# Editing a minibinder against a ThuA-like domain-containing protein

The surface this binder covers, on a ThuA-like domain-containing protein, includes a helix bearing a tyrosine and an arginine, a strand with backbone available for pairing, and loops carrying charged residues and a phenylalanine. The binder is a 79-residue miniprotein. All structures and binding outcomes here are computed predictions, and none has been checked by measurement.

Target sequence: MRQRAWVMVGTGRYEDPWHDLPATAYRVARELTALDVDVDVRGVRPGSLEGLATDGPDLVVVMASAGRTDPEFDGSDADWAPGHRALAEHVRTGGSLLGLHAAAMTFRDSPAWDHLLGGRWVEGRSWHPPIERWTVEPDETHPVTAGLKPFELHDERYTDLEVAEGVQPLVWFAADGLRQPVAWAREGVPEVGRGRVVYDALGHGVESYESHGRRGLLARELRWLLRRG

Starting binder: MSVFEEVFNLSLEEIKELFREKGFEVLEIEKSESEDGERVTYKIIFRDLDDGNIYIADDEKYRNKKGYEIFIYRLKRIK

A model of the two together, with the target as the first chain:
């Protein structure tokens, strides 16, 4: 039987005008399809995640954003709470989770989200320059990135993210003598229980996915999250 | 804007042409619309010519109780 993945696309509450999330979600779906995964791309709604408890996939990918300023736009926080709990339970019991790019800003109403992801965008601290071409450096000490070469892409370079202690860096960039991780993995820590989690800050738009190196990193992340060695 | 969002602004022929320009072959397309026009659904079965796989996009636009326009995107491989 094929492994299964849900790609959760920010709609309503968790959409924004700066990210063409359906377009980038399609690029992720193509990578999953190439790995012979049964992919289901879904818009995020209050009830979208509640099914995880009864018939959840092996992997949940979150492609959602900070969302609209109207907190009642697509349901109350109470309407969303069961889904957020179901996602936390999915990871705790051994499910996998990938958060991409603006996912560092999403699900602000979930008390668990930042702990699952292992970091967050911090309003007033985190930033990025205008979108540009830049070089991503692999951290060769992790199985996901062993042997991965530095690569260029056209993307936003998320800077000064808050990163939890103990994350396993995957890729980074150097600035002012300091390493800034822009993707990391989590396994074997209390916050994720038996699950595997990756946060990957890349993927502002489809142009990011035109980079062979970017697609190579994503494929490696997906294989690790799917427990394929 | 992706082709998956642009469908709501285009005729059926314009949709087929746009998909073709993006490397997709539309195999089947069905539009459903409520009598008041406030809920529109497109079901599009297409082949991506780059990977040869067949997908179904099942997209919906409607107005919620507060008057906001909501877009729901769904896509699966059906091969």
């Amino acid at each position: 039987m094929r492994q299964r993945a849900w790609v959760m696309v920010g709609t309503g509450r968790y959409e924004d005008p700066w990210h063409d999330l359906p377009a980038t979600a399609y690029r992720v779906a193509r990578e999953l399809t190439a790995l012979d995964v049964d992919v289901d791309v879904r818009g995020v709604r209050p009830g979208s995640l509640e099914g995880l408890a009864t018939d959840g996939p092996d992997l949940v990918v979150v492609m959602a954003s900070a969302g609209r300023t109207d907190p009642e736009f697509d349901g109350s926080d109470a309407d969303w709470a069961p889904g957020h709990r179901a996602l936390a339970e999915h990871v705790r019991t051994g499910g996998s989770l990938l958060g991409l790019h603006a996912a560092a800003m999403t699900f602000r109403d979930s008390p668990a989200w930042d702990h699952l992801l292992g970091g967050r965008w911090v309003e007033g601290r985190s930033w990025h320059p205008p979108i540009e071409r830049w070089t991503v450096e692999p951290d060769e000490t992790h199985p996901v990135t062993a042997g991965l070469k530095p690569f260029e892409l056209h993307d936003e370079r998320y800077t000064d993210l808050e990163v939890a202690e103990g994350v396993q860096p995957l890729v980074w960039f150097a600035a002012d003598g300091l390493r800034q991780p822009v993707a990391w993995a989590r396994e074997g820590v209390p916050e994720v229980g038996r699950g595997r989690v990756v946060y990957d800050a890349l993927g502002h738009g489809v142009e990011s996915y035109e980079s062979h190196g970017r697609r190579g990193l994503l494929a490696r992340e997906l294989r690790w999250l799917l427990r394929r060695g | 804007m992706s082709v998956f969002e642009e469908v709501f602004n285009l005729s059926l022929e314009e949709i087929k042409e746009l998909f073709r320009e993006k490397g997709f072959e539309v195999l089947e397309i069905e539009k459903s619309e409520s009598e008041d026009g406030e809920r529109v659904t497109y079901k599009i079965i297409f082949r991506d010519l780059d990977d040869g796989n067949i997908y179904i996009a099942d997209d919906e636009k409607y107005r919620n109780k507060k008057g906001y326009e909501i877009f729901i995107y769904r896509l699966k491989r059906i091969k």

Every edit is to the binder. Each mutant is made from, and compared with, the parent sequence, meaning the best design so far.

## Glu69 to Leu

Does Glu69 to Leu make the binder less sticky toward the target? Yes, it is predicted to be far less sticky, and the edit is dropped.

Binder Glu69, in strand 4, only grazes target Phe73, yet the mutant cannot be placed reliably on the target. So faint a contact does not explain so large a loss.

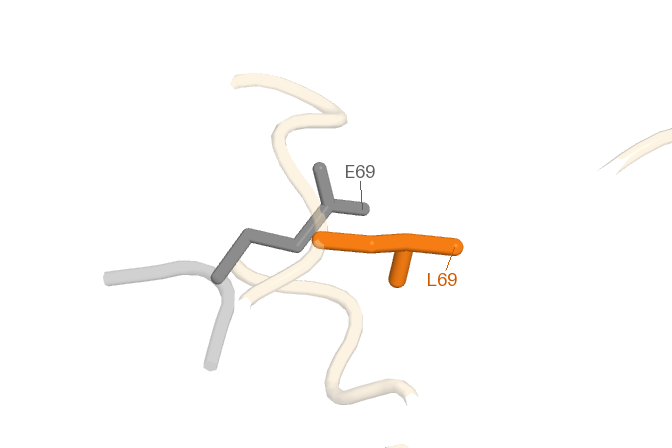
Glu69 to Leu, with the old side chain gray and the new one orange; target residues, blue in close-ups, are too distant to be drawn here. Only one of the repeated predictions is pictured each time, with dashes for its possible hydrogen bonds; only those that persist from model to model count as bonds in the text.

## Ser2 to Glu, Glu5 to Asp, Ile70 to Phe and Tyr73 to Trp

Is this mutant worth synthesizing for tighter binding? No, it is predicted to bind worse, so the parent sequence stays.

Binder Ser2 makes a backbone hydrogen bond to target Asp20 and rests against target Ala23. Glutamate loses both contacts and, like binder Asp5, puts negative charge near that aspartate. In strand 4, the binder's new Phe70 adds contacts with target Gly12 and Asp74, and its Trp73 reaches target Tyr26, which binder Phe4 leaves. Repulsion may outweigh the added packing, but the four effects cannot be separated.

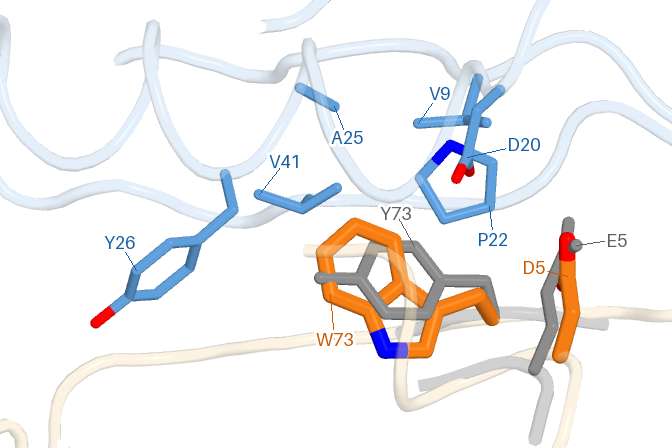
Tyr73 to Trp and Glu5 to Asp, with target Asp20, Pro22, Tyr26 and Val41.

## Tyr68 to Met

What is the expected outcome of Tyr68 to Met? Binding is predicted to diminish, and the edit is not kept.

Binder Tyr68, in strand 4, lies against target Phe73 and hydrogen-bonds to target Asp70. Methionine preserves the packing but has no hydroxyl to donate. Binder Lys66 forms a salt bridge with that aspartate instead, apparently without making up the difference.

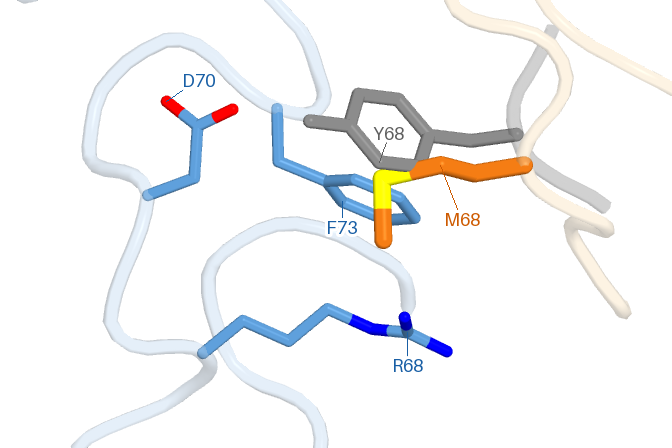
Tyr68 to Met, with target Arg68, Asp70 and Phe73.

## Leu75 to Ile

Is Leu75 to Ile a good or bad idea for binding? Neither, really: predicted binding holds about steady, and the parent sequence keeps leucine.

At this strand 4 position, both residues nestle against target Tyr26 and Val41 and pair backbone to backbone with the valine. Nearby packing shifts, but the two similar hydrophobic side chains seem to do the same job.

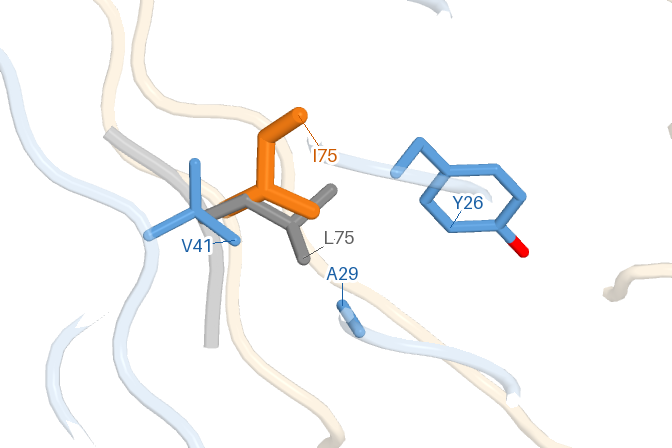
Leu75 to Ile, with target Tyr26, Ala29 and Val41.

## Phe4 to Gln

Is binding gained or reduced with Phe4 to Gln? It is reduced in the prediction, so phenylalanine stays.

Binder Phe4, in helix 1, sits against target Tyr26, whereas glutamine merely brushes target Pro22. Binder Ser2 and Glu5 also lose their packing on the target helix. This suggests that the nonpolar ring helps seat the binder's whole N-terminal end, which a flexible polar side chain does less well.

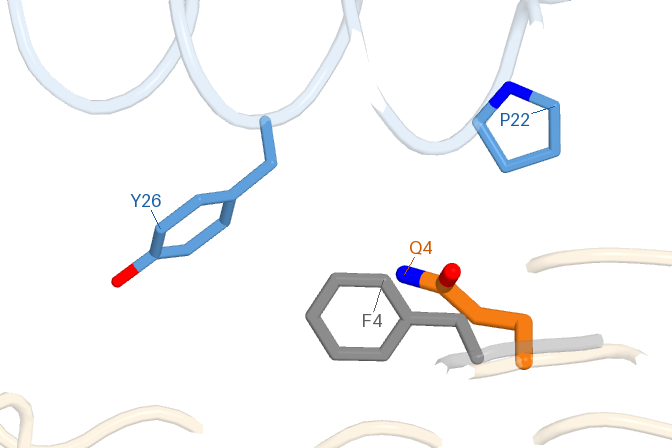
Phe4 to Gln, with target Pro22 and Tyr26.

## Phe46 to Met, Tyr62 to Phe, Leu75 to Lys and Arg77 to Tyr

Is this mutant an improvement or a regression on the parent sequence? It is a large predicted regression, and is discarded.

In the parent sequence, binder Phe46 and Leu75 both touch target Tyr26, binder Arg77 meets target Thr33, and binder Tyr62 skims target Arg45. No dependable complex emerges for the mutant. A charged lysine in leucine's hydrophobic site is a plausible cause, though the other edits may contribute.

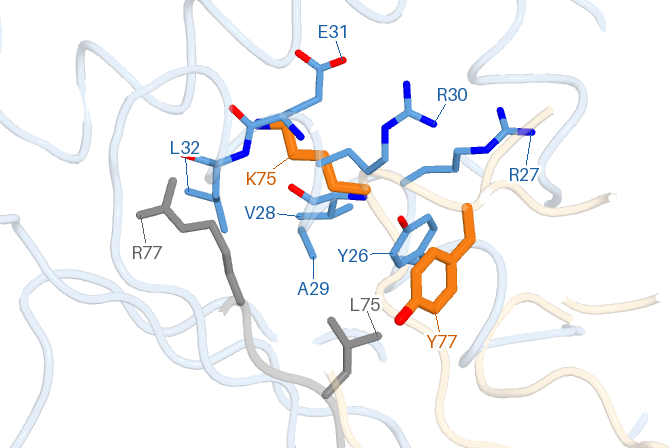
Leu75 to Lys and Arg77 to Tyr, overlaid on the parent sequence's pose, with target Tyr26, Ala29 and Arg30.

## Asp51 to Asn

Does the binder become less sticky with Asp51 to Asn? Yes, much less by prediction, and aspartate is retained.

Binder Asp51, in a loop, joins the binder's Asp48 and Asp50 in salt bridges to target Arg30. Asparagine has nearly the same shape but no charge, and hardly reaches the arginine. Binder Asp48 also loses its packing there. The charge appears to matter even with two other acids nearby.

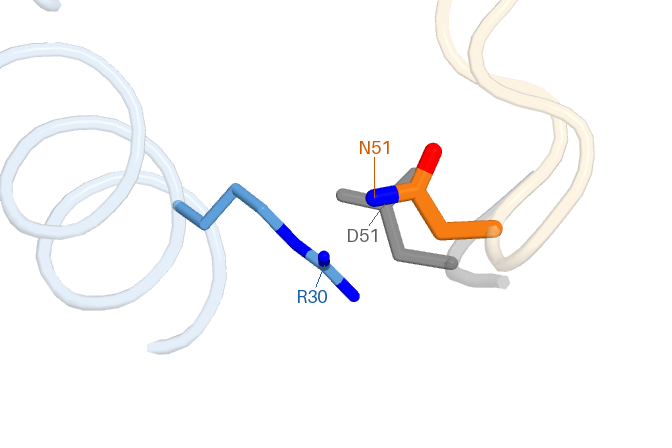
Asp51 to Asn, with target Arg30.

## Met1 to Leu, Glu5 to Tyr, Tyr55 to Phe and Leu75 to Pro

If the goal is tighter binding, is this mutant worth making? No, it is expected to bind far worse, and none of its edits is kept.

In the parent sequence, binder Met1 grazes target Asp20, binder Glu5 touches target Pro22, and binder Tyr55 and Leu75 lie against target Tyr26. The mutant has no trustworthy placement. Proline is a likely suspect because it suits strands poorly, but this combination cannot single it out.

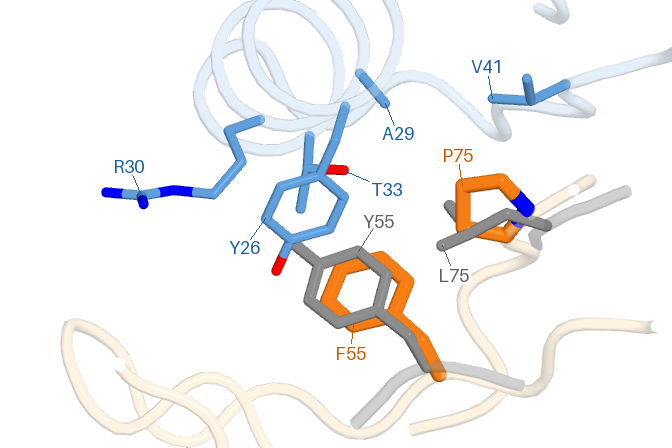
Leu75 to Pro and Tyr55 to Phe, overlaid on the parent sequence's pose, with target Tyr26, Arg30 and Val41.

## Ser2 to Gly, Glu5 to Lys, Lys66 to Asp and Arg74 to Leu

What binding outcome is expected from these edits? Greatly diminished binding is predicted, leaving the parent sequence in place.

The edits remove binder Arg74's salt bridge to target Asp40 and put flexible glycine where binder Ser2 bonds to target Asp20. They also reverse the binder's charges at positions 5 and 66, near target Asp20 and Glu72 respectively. Without a reliable model of the complex, the cause remains open.

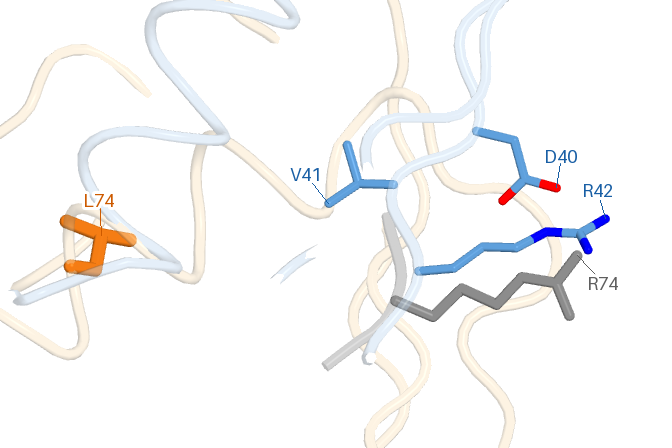
Arg74 to Leu, overlaid on the parent sequence's pose, with target Asp40, Val41 and Arg42.

## Met1 to His, Ser2 to Lys, Tyr55 to Gly and Asn64 to Tyr

Are these edits a good or bad idea for binding? Predicted affinity drops sharply, so they look like a bad idea and are set aside.

Two edits alter the binder's N-terminus beside target Asp20. In strand 3, glycine removes a ring that touches target Tyr26, and tyrosine replaces an amide that hydrogen-bonds to the backbone of target Phe73. Glycine may also loosen the strand. Any of these could explain why no convincing bound arrangement is found.

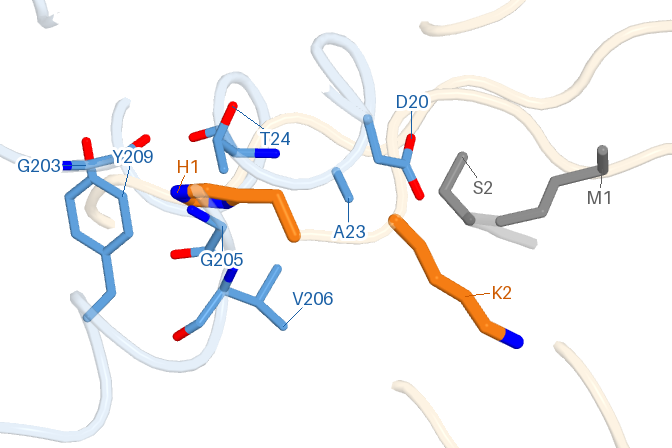
Ser2 to Lys and Met1 to His, overlaid on the parent sequence's pose, with target Asp20, Ala23 and Thr24.

## Leu75 to Pro

Is binding gained or reduced with Leu75 to Pro alone? Computed binding is greatly reduced, and leucine stays.

Binder Leu75 pairs its backbone with target Val41. Proline lacks the amide hydrogen used in strand pairing and restricts the backbone's shape, and the mutant cannot be docked with confidence. Since isoleucine is tolerated here, the position seems to need a hydrophobic residue that also fits a regular strand.

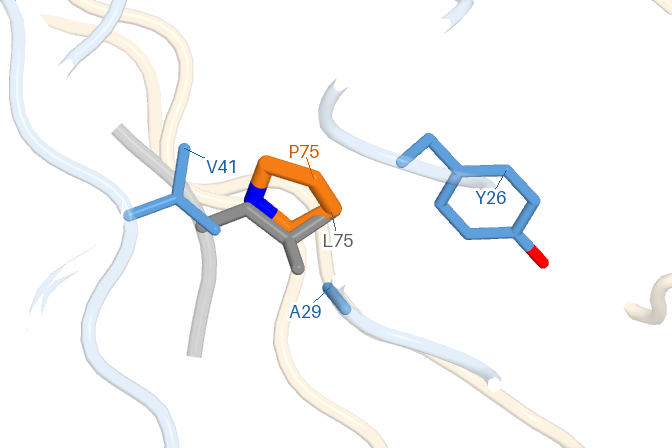
Leu75 to Pro, with target Tyr26, Ala29 and Val41.

## Arg74 to Glu

Is Arg74 to Glu an improvement or a regression? It is a predicted improvement, and this mutant becomes the parent sequence.

Binder Arg74, in strand 4, forms a salt bridge with target Asp40 but sits close to the positive charge of target Arg42. Glutamate gives up the bridge and settles against that arginine. Replacing repulsion with a complementary charge probably outweighs the losses, which include the backbone hydrogen bond between binder Tyr73 and target Gly43. A salt bridge is best judged together with the charges around it.

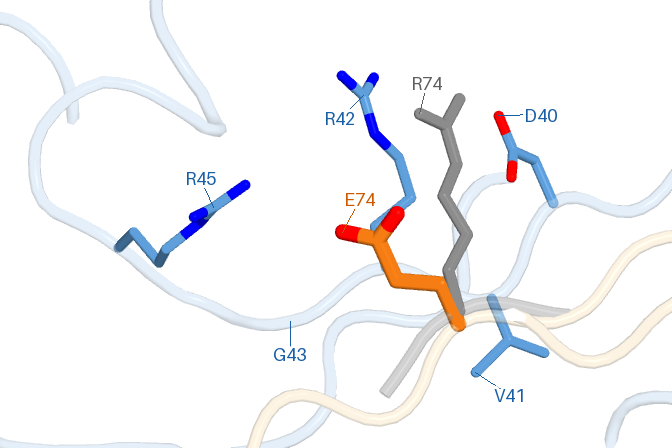
Arg74 to Glu, with target Asp40, Arg42 and Arg45.

## Met1 to Arg

Does Met1 to Arg leave the binder less sticky? Yes, far less in the computation, so the edit is dropped.

Either residue at the binder's tip makes only glancing contact with target Asp20. Elsewhere, the backbone bond to target Gly43 returns, but binder Asn64 loses its bond to target Phe73 and binder Glu74 leaves target Arg42. The contacts at the edited position do not explain the outcome.

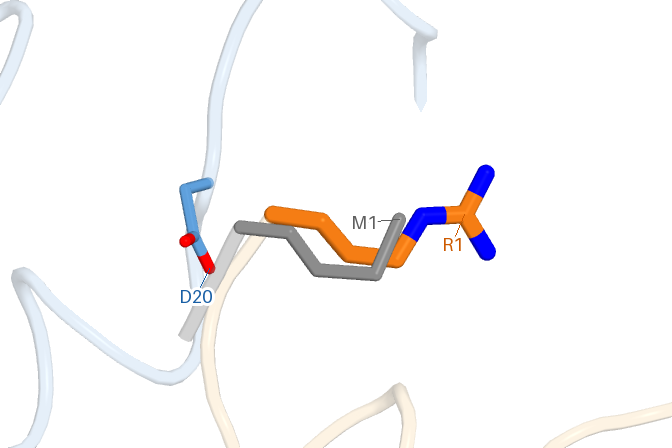
Met1 to Arg, with target Asp20.

## Glu5 to Asp, Asn64 to Asp, Tyr68 to Lys and Tyr73 to Trp

Would this mutant be worth synthesizing as a tighter binder? No, its modelled binding is far worse, and the parent sequence stands.

Binder Asn64 and Tyr68 hydrogen-bond to a target loop, at the Phe73 backbone and at Asp70. Aspartate cannot donate asparagine's bond, and lysine lacks tyrosine's ring. The other edits lie near target Asp20 and Pro22. A weaker hold on the loop is plausible, but there is no reliable structure to confirm it.

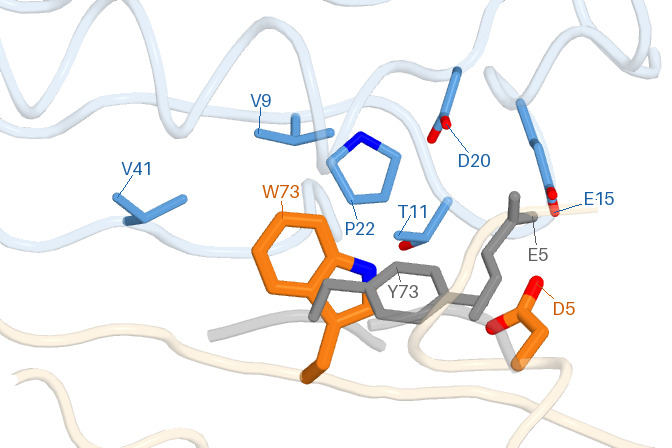
Tyr73 to Trp and Glu5 to Asp, with target Val9, Asp20, Pro22 and Val41.

## Phe46 to Trp

What is Phe46 to Trp expected to do to binding? It is predicted to diminish it greatly, and this mutant is not kept.

In binder strand 2, tryptophan keeps phenylalanine's contact with target Tyr26 and adds a hydrogen bond to it. However, binder Asn64 and Tyr68 lose their hydrogen bonds to target Phe73 and Asp70. The larger ring may shift the binder, so that a local gain costs more elsewhere.

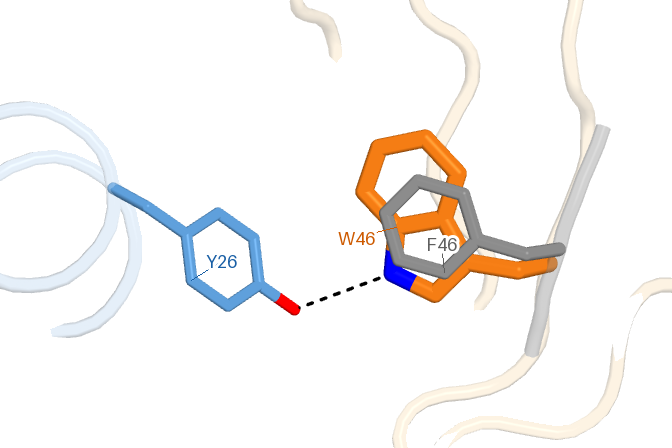
Phe46 to Trp, with target Tyr26.

## Phe24 to Leu, Lys43 to Arg, Ile70 to Met and Tyr73 to Glu

Is this combination a good or bad idea for binding? It looks like a bad one: computed binding falls steeply, and the parent sequence is unchanged.

Binder Phe24, Ile70 and Tyr73 rest against target Tyr26, Phe73 and Pro22 respectively, while binder Lys43 has no lasting contact. The mutant's position on the target is uncertain. Disturbing three packing sites at once, one of them with a charge, may be too much.

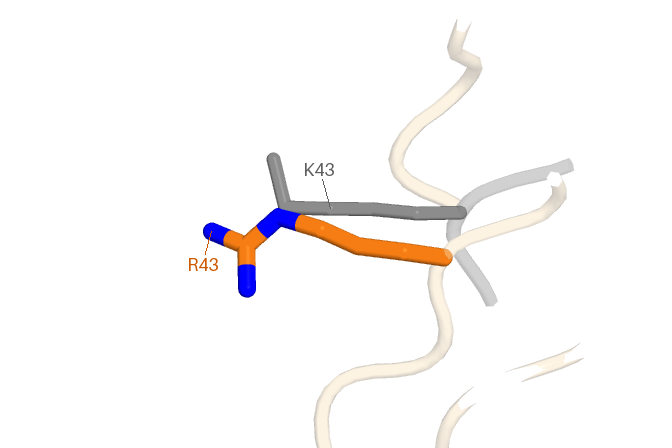
Lys43 to Arg, overlaid on the parent sequence's pose, with no target residue near enough to draw.

## Ile45 to Val, Phe46 to Trp, Tyr73 to Val and Lys79 to Asn

Is binding gained or reduced with these edits? It is gained in the prediction, and all four are carried forward.

Binder Trp46 again touches and hydrogen-bonds to target Tyr26, while the smaller binder Val73 keeps the contact with target Pro22. Binder Glu60 gains a salt bridge to target Arg45. Binder positions 45 and 79 make no consistent target contact before or after.

Phe46 to Trp alone is predicted to be far worse, so its effect apparently depends on its companions. Smaller side chains at binder positions 73 or 45 may make room for it, but no single edit can be credited.

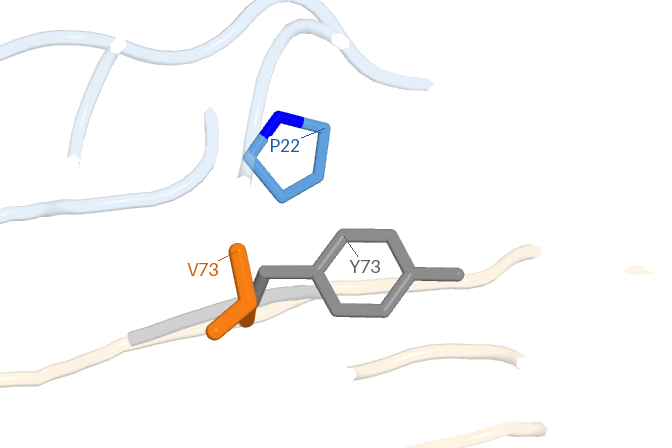
Tyr73 to Val, with target Pro22.

## What this target wants from a binder

The best design overall carries Ile45 to Val, Phe46 to Trp, Tyr73 to Val, Arg74 to Glu and Lys79 to Asn, and is predicted to bind better than the starting binder.

Final binder: MSVFEEVFNLSLEEIKELFREKGFEVLEIEKSESEDGERVTYKIVWRDLDDGNIYIADDEKYRNKKGYEIFIVELKRIN

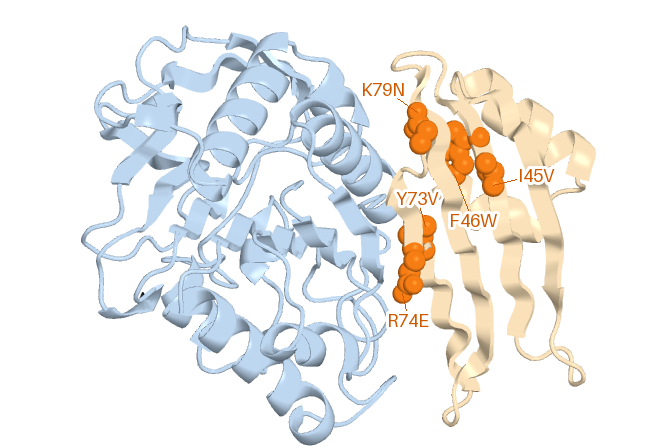
The final complex, with the target pale blue, the binder pale orange and side chains that differ from the start as orange spheres.

On the target helix, the predictions favor surrounding Tyr26 with aromatic rings from binder positions 4, 24, 46 and 55. Tryptophan at 46 is favored only alongside its companion edits, which include valine at 73. Target Arg30 is met by aspartates at binder positions 48, 50 and 51.

Along the target strand, they favor leucine or isoleucine at binder position 75, paired with target Val41. Glutamate is preferred to arginine at binder position 74, and in the final model both it and binder Glu60 form salt bridges with target Arg45. At the target loop around Phe73, they favor keeping the binder's Asn64 as a hydrogen-bond donor, its Tyr68 as an aromatic partner and its Ile70 for packing.

The predictions argue against proline at binder position 75, neutralizing position 51, and replacing the rings at 4 and 68 with glutamine and methionine. They also disfavor Met1 to Arg and Glu69 to Leu, so a position with little target contact is not automatically free to change.